# Changes to a minibinder against a hemerythrin domain-containing protein

The target was a hemerythrin domain-containing protein from Actinomycetes.

Target sequence: MTMADSRDMVGAHDMFRLHFGALPGLVRGVAPGDTERAAIVSEHAQLLTVLIDGHHGAEDDHVWPKLHARCPDQVQTLVSTMEAQHTQIHGALEELAAGAQRWAASADQAERESLAAVAERLDAALIEHFALEEARVLTLIDAYLTDEEWKASVASSAVKLTPDQSVLAVGMLIDRADESMREILREGAPPEFWEEARPAALRAYRSYAERVYR

Starting binder sequence: SERIRRLSEKIAEKLEEFLEKAKESGIPPSKINIIILAVAYLKDKLEAATTEEELEAILVKLEEVKEEVSR

In silico complex, binder last:
Amino acid sequence: MTMADSRDMVGAHDMFRLHFGALPGLVRGVAPGDTERAAIVSEHAQLLTVLIDGHHGAEDDHVWPKLHARCPDQVQTLVSTMEAQHTQIHGALEELAAGAQRWAASADQAERESLAAVAERLDAALIEHFALEEARVLTLIDAYLTDEEWKASVASSAVKLTPDQSVLAVGMLIDRADESMREILREGAPPEFWEEARPAALRAYRSYAERVYR
Amino acid sequence: SERIRRLSEKIAEKLEEFLEKAKESGIPPSKINIIILAVAYLKDKLEAATTEEELEAILVKLEEVKEEVSR
Repeated sequence: MTMADSRDMVGAHDMFRLHFGALPGLVRGVAPGDTERAAIVSEHAQLLTVLIDGHHGAEDDHVWPKLHARCPDQVQTLVSTMEAQHTQIHGALEELAAGAQRWAASADQAERESLAAVAERLDAALIEHFALEEARVLTLIDAYLTDEEWKASVASSAVKLTPDQSVLAVGMLIDRADESMREILREGAPPEFWEEARPAALRAYRSYAERVYR
Repeated sequence: SERIRRLSEKIAEKLEEFLEKAKESGIPPSKINIIILAVAYLKDKLEAATTEEELEAILVKLEEVKEEVSR
């Protein structure tokens, strides 16, 4: 029986830190009335919402219940804190999605500033959550979940993504990957297949990023 | 050509169906990453394809991937 290797969570967090950190500036960079640009940035915000909801949903469904059942009593408050932070973040994500939709309609200046403020608050909440999770929770995952259980959680994070979103998500992860993360993404694939597939996912992401981050 | 367009559309549908079915059931969770990478690769090839032979090669590769993940 092999236990979980949760290092891939850091790679996912790095990707989220990059994109959520840039989002307030992307929003503020759109001139009032520029609905073409507002639509692109709104689409990006909506993609990020779907990705992080999948990530947190997987933890809510597959990780927290197992940690509650298996971990000693003295860490139960930590797990409950993670759940509370997910609830707070989910609320901010709903505000972000609704604000992006309203803003995309006319690229109104007041809606832009309201959306940027939500994006800033969401970014701060994510930074705090990722830091605590990386400092305190990864070791619990590795100790109390099997590799099979962890991989099931990771796979479930993609369930609600469209095929295009799934490809972009992998490309975004590869773009941020260090050597440890690249090893994890490659796991189980023949080396020749990885070398063929990786560039395709990265090209899809880079084409998308050129549109968003120009 | 109309044949190439129809075959390309059918292949795109098969790639989406493969990924969606993998997410729903039947494919071990440990292999979902391989499937997403395969879909990325084959979609990239589909976008570049201009001949029926190239499109048929994509279908052959898709079936090879399906067989691989079933092991």

All structures and effects on binding described here were computed, not measured.

## Helix 2 and the nonpolar surface of the target

The binder mutant N33->I scored about level with the starting design, which remained the reference. N33, on helix 2, had donated a hydrogen bond to the backbone of target L185, whereas isoleucine only grazed that residue. The bond therefore appeared to contribute little.

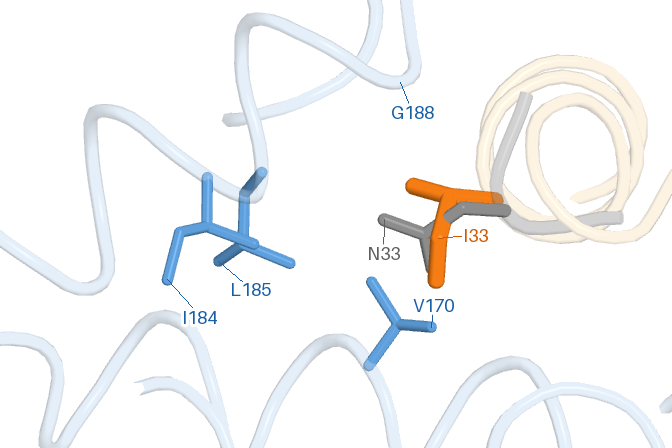
N33->I beside target V170, I184, L185 and G188, with the old side chain in gray, the new one in orange and target residues in blue. The close-ups each come from a single predicted structure, whose polar contacts are dashed; the text follows the consensus of the predictions, so the two can differ.

L37->Y was predicted to weaken binding greatly and was not kept. In the reference, this helix 2 leucine lay against target V170, W194 and A197, a nonpolar group well suited to an aliphatic side chain. The mutant could not be placed reliably on the target, perhaps because the site had no room for a rigid ring bearing a hydroxyl.

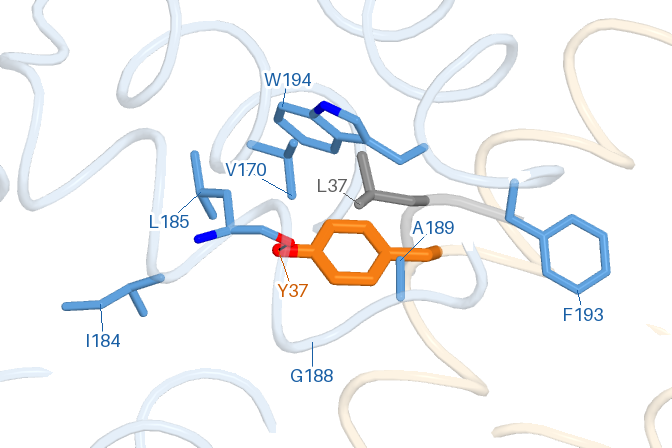
L37->Y among target residues including V170, L185, F193 and W194.

L37->F also scored far below the reference, and leucine stayed. Again no dependable binding geometry emerged to replace the leucine's contacts. Because phenylalanine lacks the hydroxyl of tyrosine, the size or flat shape of the ring was the likelier problem in both mutants.

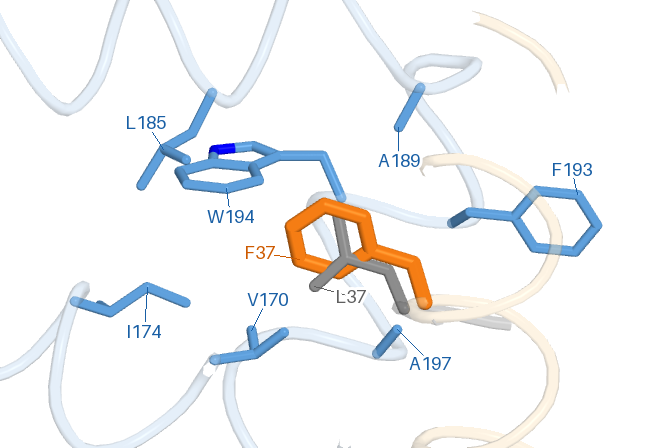
L37->F with nearby target residues, including V170, I174, W194 and A197.

The I34->F mutant was expected to be a much stronger binder and became the new reference. On helix 2, I34 had rested on target loop residues G188 and A189, while phenylalanine reached across A189, P190 and F193. Elsewhere, binder S30 gained contact with target E187, binder Y41 with target F193, and binder E68 with target P190. Aromatic rings pack well against proline and against other rings, which probably explained why this position welcomed a side chain that position 37 did not.

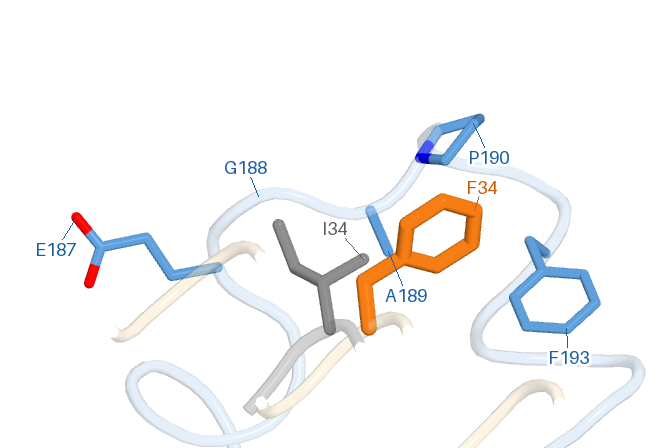
I34->F next to target E187, G188, A189, P190 and F193.

Adding I35->V was predicted to strengthen binding, and the change joined F34 in the reference. Neither side chain at this helix 2 position made lasting contact with the target, and the only other difference was that binder P29 lost contact with target K151. The contacts did not explain the gain.

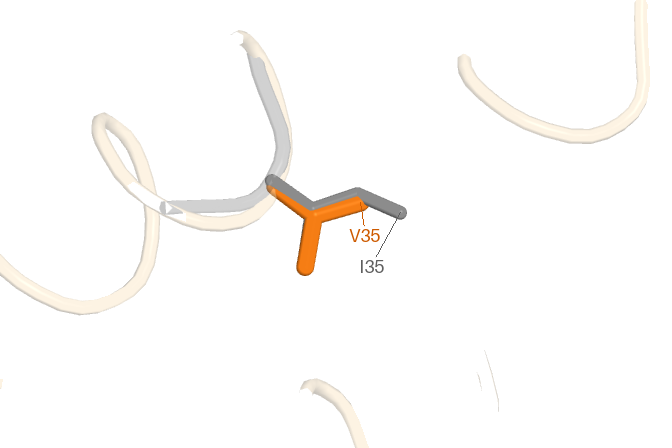
I35->V on the binder, with no target residue near enough to be drawn.

Y41->V scored far below the reference and was dropped. Valine touched the same target residues as the helix 2 tyrosine, namely F193, E196 and A197. The mutant even gained a contact from binder L37 to target F193 and a salt bridge from binder K45 to target E196. The contacts alone thus gave no reason for the loss, although a small, β-branched residue plausibly covered those neighbours less fully and suited the helix less well.

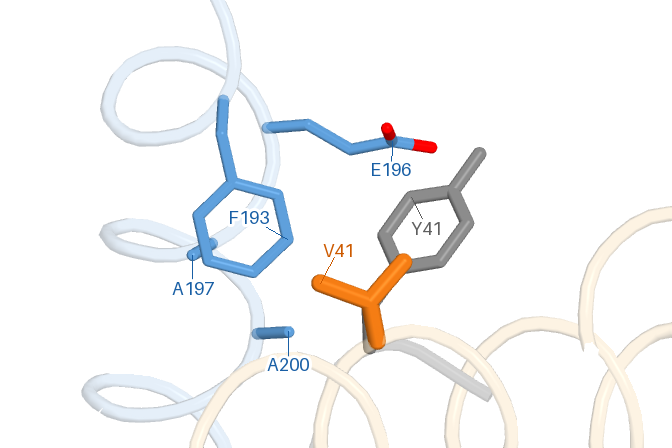
Y41->V facing target F193, E196, A197 and A200.

## Helix 1 and the outer contacts of helix 2

E16->D scored above the reference and was carried forward with F34 and V35. On helix 1, both glutamate and aspartate lay against target P163 and close to the like charge of target D164. The shorter side chain may have held its carboxylate in a less costly position, but the unchanged contacts left the cause uncertain.

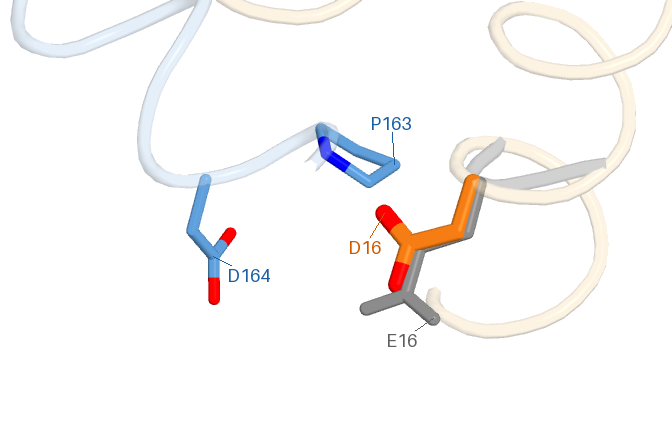
E16->D alongside target P163 and D164.

The reversion F34->I was predicted to weaken binding, so F34 was retained. Isoleucine still met target G188 and A189 but no longer reached P190 or F193. The contacts of binder Y41 with target F193 and of binder E68 with target P190 also disappeared, amid smaller shifts around binder P29 and L37. This supported the inference that the ring both covered more of the target and helped seat other binder residues.

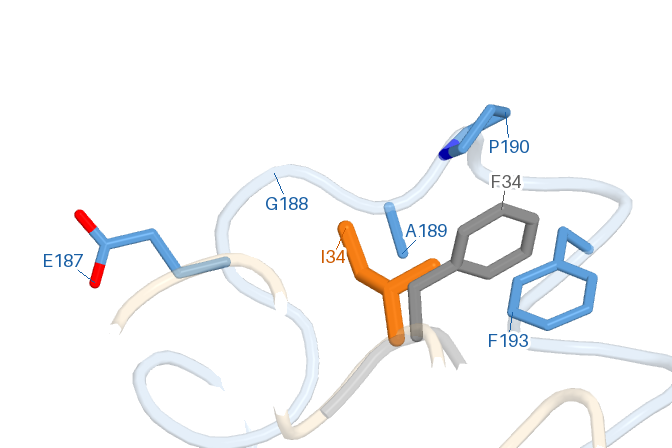
F34->I in the vicinity of target G188, A189, P190 and F193.

The D44->A mutant was expected to be a weaker binder and was set aside. D44, on helix 2, had formed a salt bridge with target R203 and rested against target A200. Alanine had no charge to offer the arginine and only brushed A200, while binder L37 exchanged target A197 for V170. Loss of the ion pair was the simplest explanation, though reduced packing may have contributed.

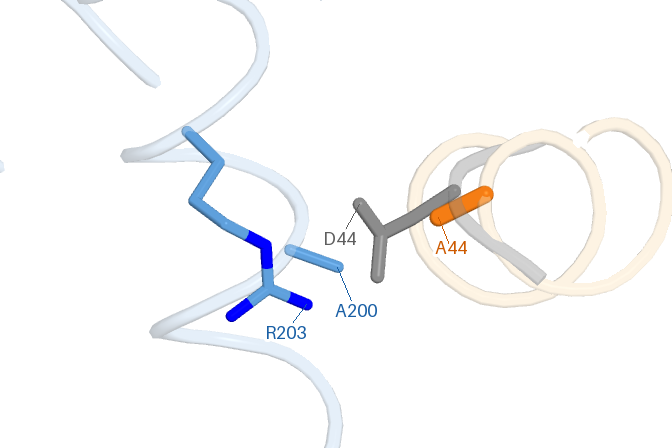
D44->A opposite target A200 and R203.

P29->A left predicted binding essentially unchanged, and the reference kept its proline. Near the start of helix 2, P29 had contacted target K151 and A155, of which alanine retained only A155. The K151 contact seemed dispensable, consistent with its absence from the I35->V model.

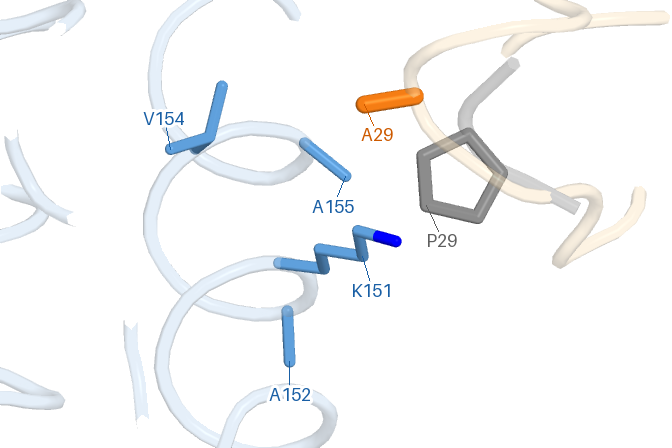
P29->A near target K151, A152, V154 and A155.

L19->H scored on a par with the reference and was not adopted. Histidine preserved the helix 1 leucine's contact with target P163 and added packing and a hydrogen bond to target S166. Among other shifts, binder E20 left target P163, and binder K23 moved a hydrogen bond from the backbone of target A158 to that of V159. These gains and losses may have cancelled.

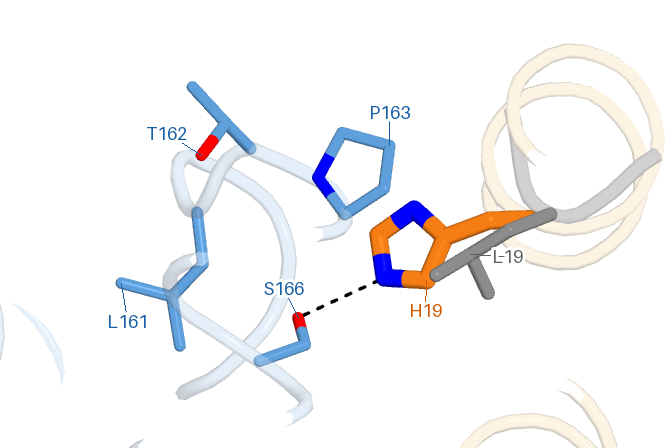
L19->H beside target L161, T162, P163 and S166.

L19->R was predicted to weaken binding sharply, so leucine remained. Whereas L19 had sat against target P163, the mutant gave no trustworthy model of the complex. Since histidine had been tolerated, polarity alone was an unlikely cause, and the length and full positive charge of arginine were more plausible ones.

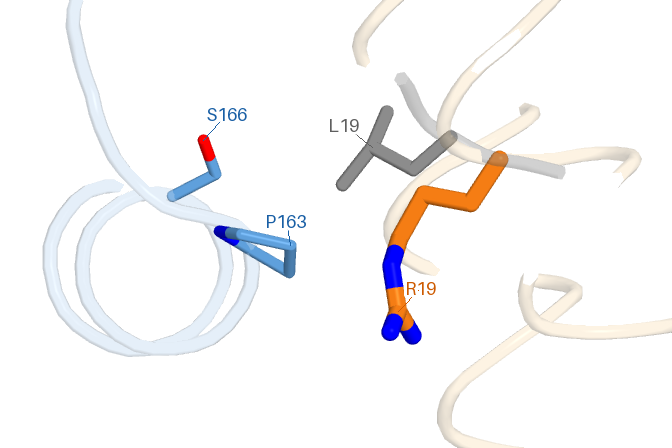
L19->R shown with target P163 and S166.

## Helix 2 near target F193 and L185

A38->I scored far below the reference and was discarded. The alanine methyl group had fitted against target F193, yet the larger isoleucine made only glancing contact with F193 and A197. The added bulk probably kept helix 2 from settling closely onto the target.

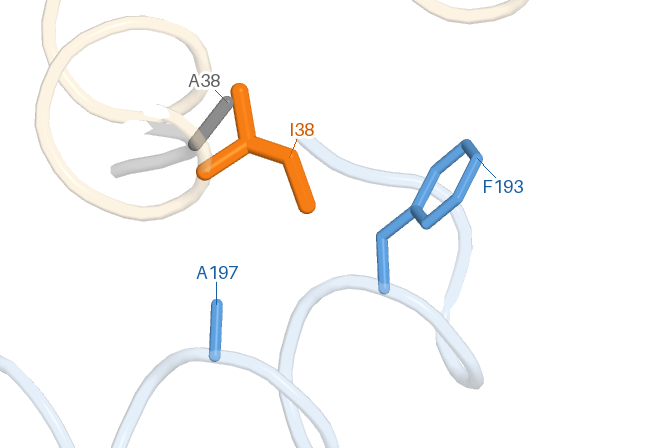
A38->I across from target F193 and A197.

The Y41->E mutant was expected to be a weaker binder and was not kept. In this reference, tyrosine spanned target F193, E196, A197 and A200. Glutamate contacted only E196 and A197, and it brought a negative charge close to that of E196. Both lost ring packing and repulsion could have played a part.

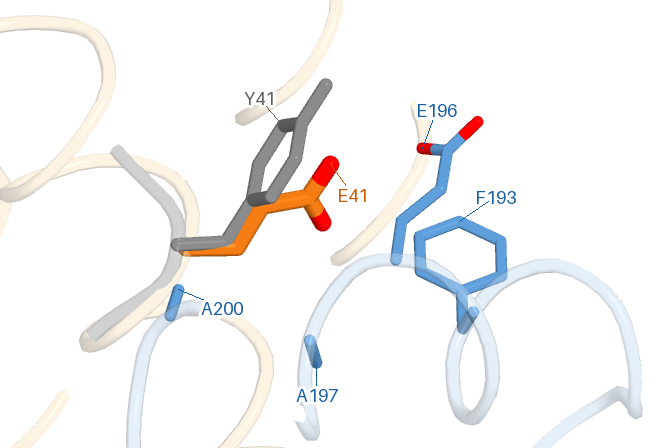
Y41->E with target F193, E196, A197 and A200 around it.

N33->F made no appreciable difference to predicted binding, and the reference stood. By this stage N33 only skimmed target I184 and L185. Phenylalanine settled against target V154 and L185, with nearby adjustments that included a new contact from binder I32 to target A155. Taken with N33->I, this suggested that position 33 accepted nonpolar side chains without benefiting from them.

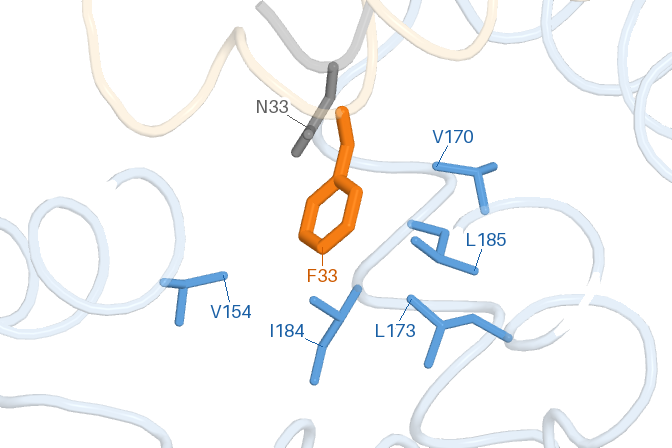
N33->F amid target V154, V170, L173, I184 and L185.

Y41->K scored below the reference, which kept its tyrosine. Lysine formed a salt bridge with target E196 and still touched F193 and A197, but it lost A200. Even a complementary charge thus failed to replace the tyrosine. As valine, glutamate and lysine all scored lower, the broad aromatic surface was probably what mattered here.

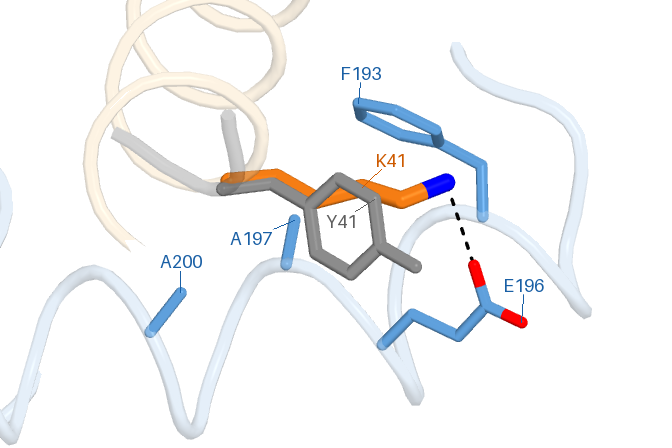
Y41->K set against target F193, E196, A197 and A200.

## The interface as a whole

The best design overall carried E16->D + I34->F + I35->V. It was expected to be a much stronger binder than the starting design, and its interface was modelled with confidence.

Final binder sequence: SERIRRLSEKIAEKLDEFLEKAKESGIPPSKINFVILAVAYLKDKLEAATTEEELEAILVKLEEVKEEVSR

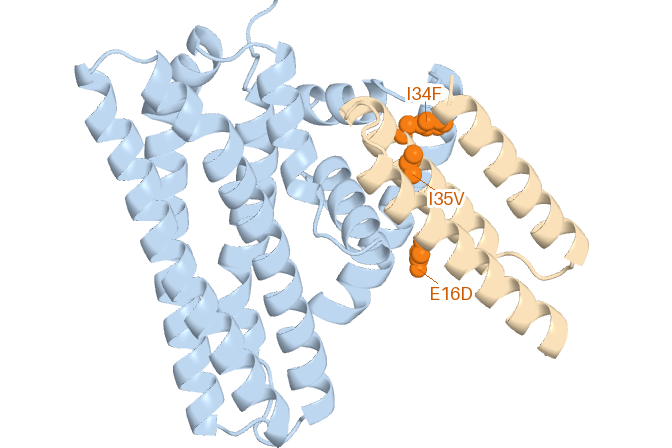
The whole final complex, with the target in pale blue, the binder in pale orange and the side chains that differ from the start as orange spheres.

The predictions favored a closely fitted, largely nonpolar face on binder helix 2. They preferred an aromatic ring at position 34 over target P190 and F193, leucine at 37 against target W194 and A197, a small residue at 38 against target F193, and tyrosine at 41 along the target helix from F193 to A200. Beside this core, they favored an acidic residue at binder position 44 to pair with target R203. Binder D16 and V35 were also preferred, for reasons the contacts did not reveal.

In the model, binder I36 and A40 extended the nonpolar face, binder K23 hydrogen-bonded to target A158, L161 and S166, and binder K43 paired with target D164, although none of these positions was varied. Binder positions 29 and 33 tolerated the changes tried, and position 19 accepted histidine. The predictions argued against aromatic rings at binder position 37, branched bulk at 38, arginine at 19, removal of the acid at 44, and loss of the ring at 34 or 41.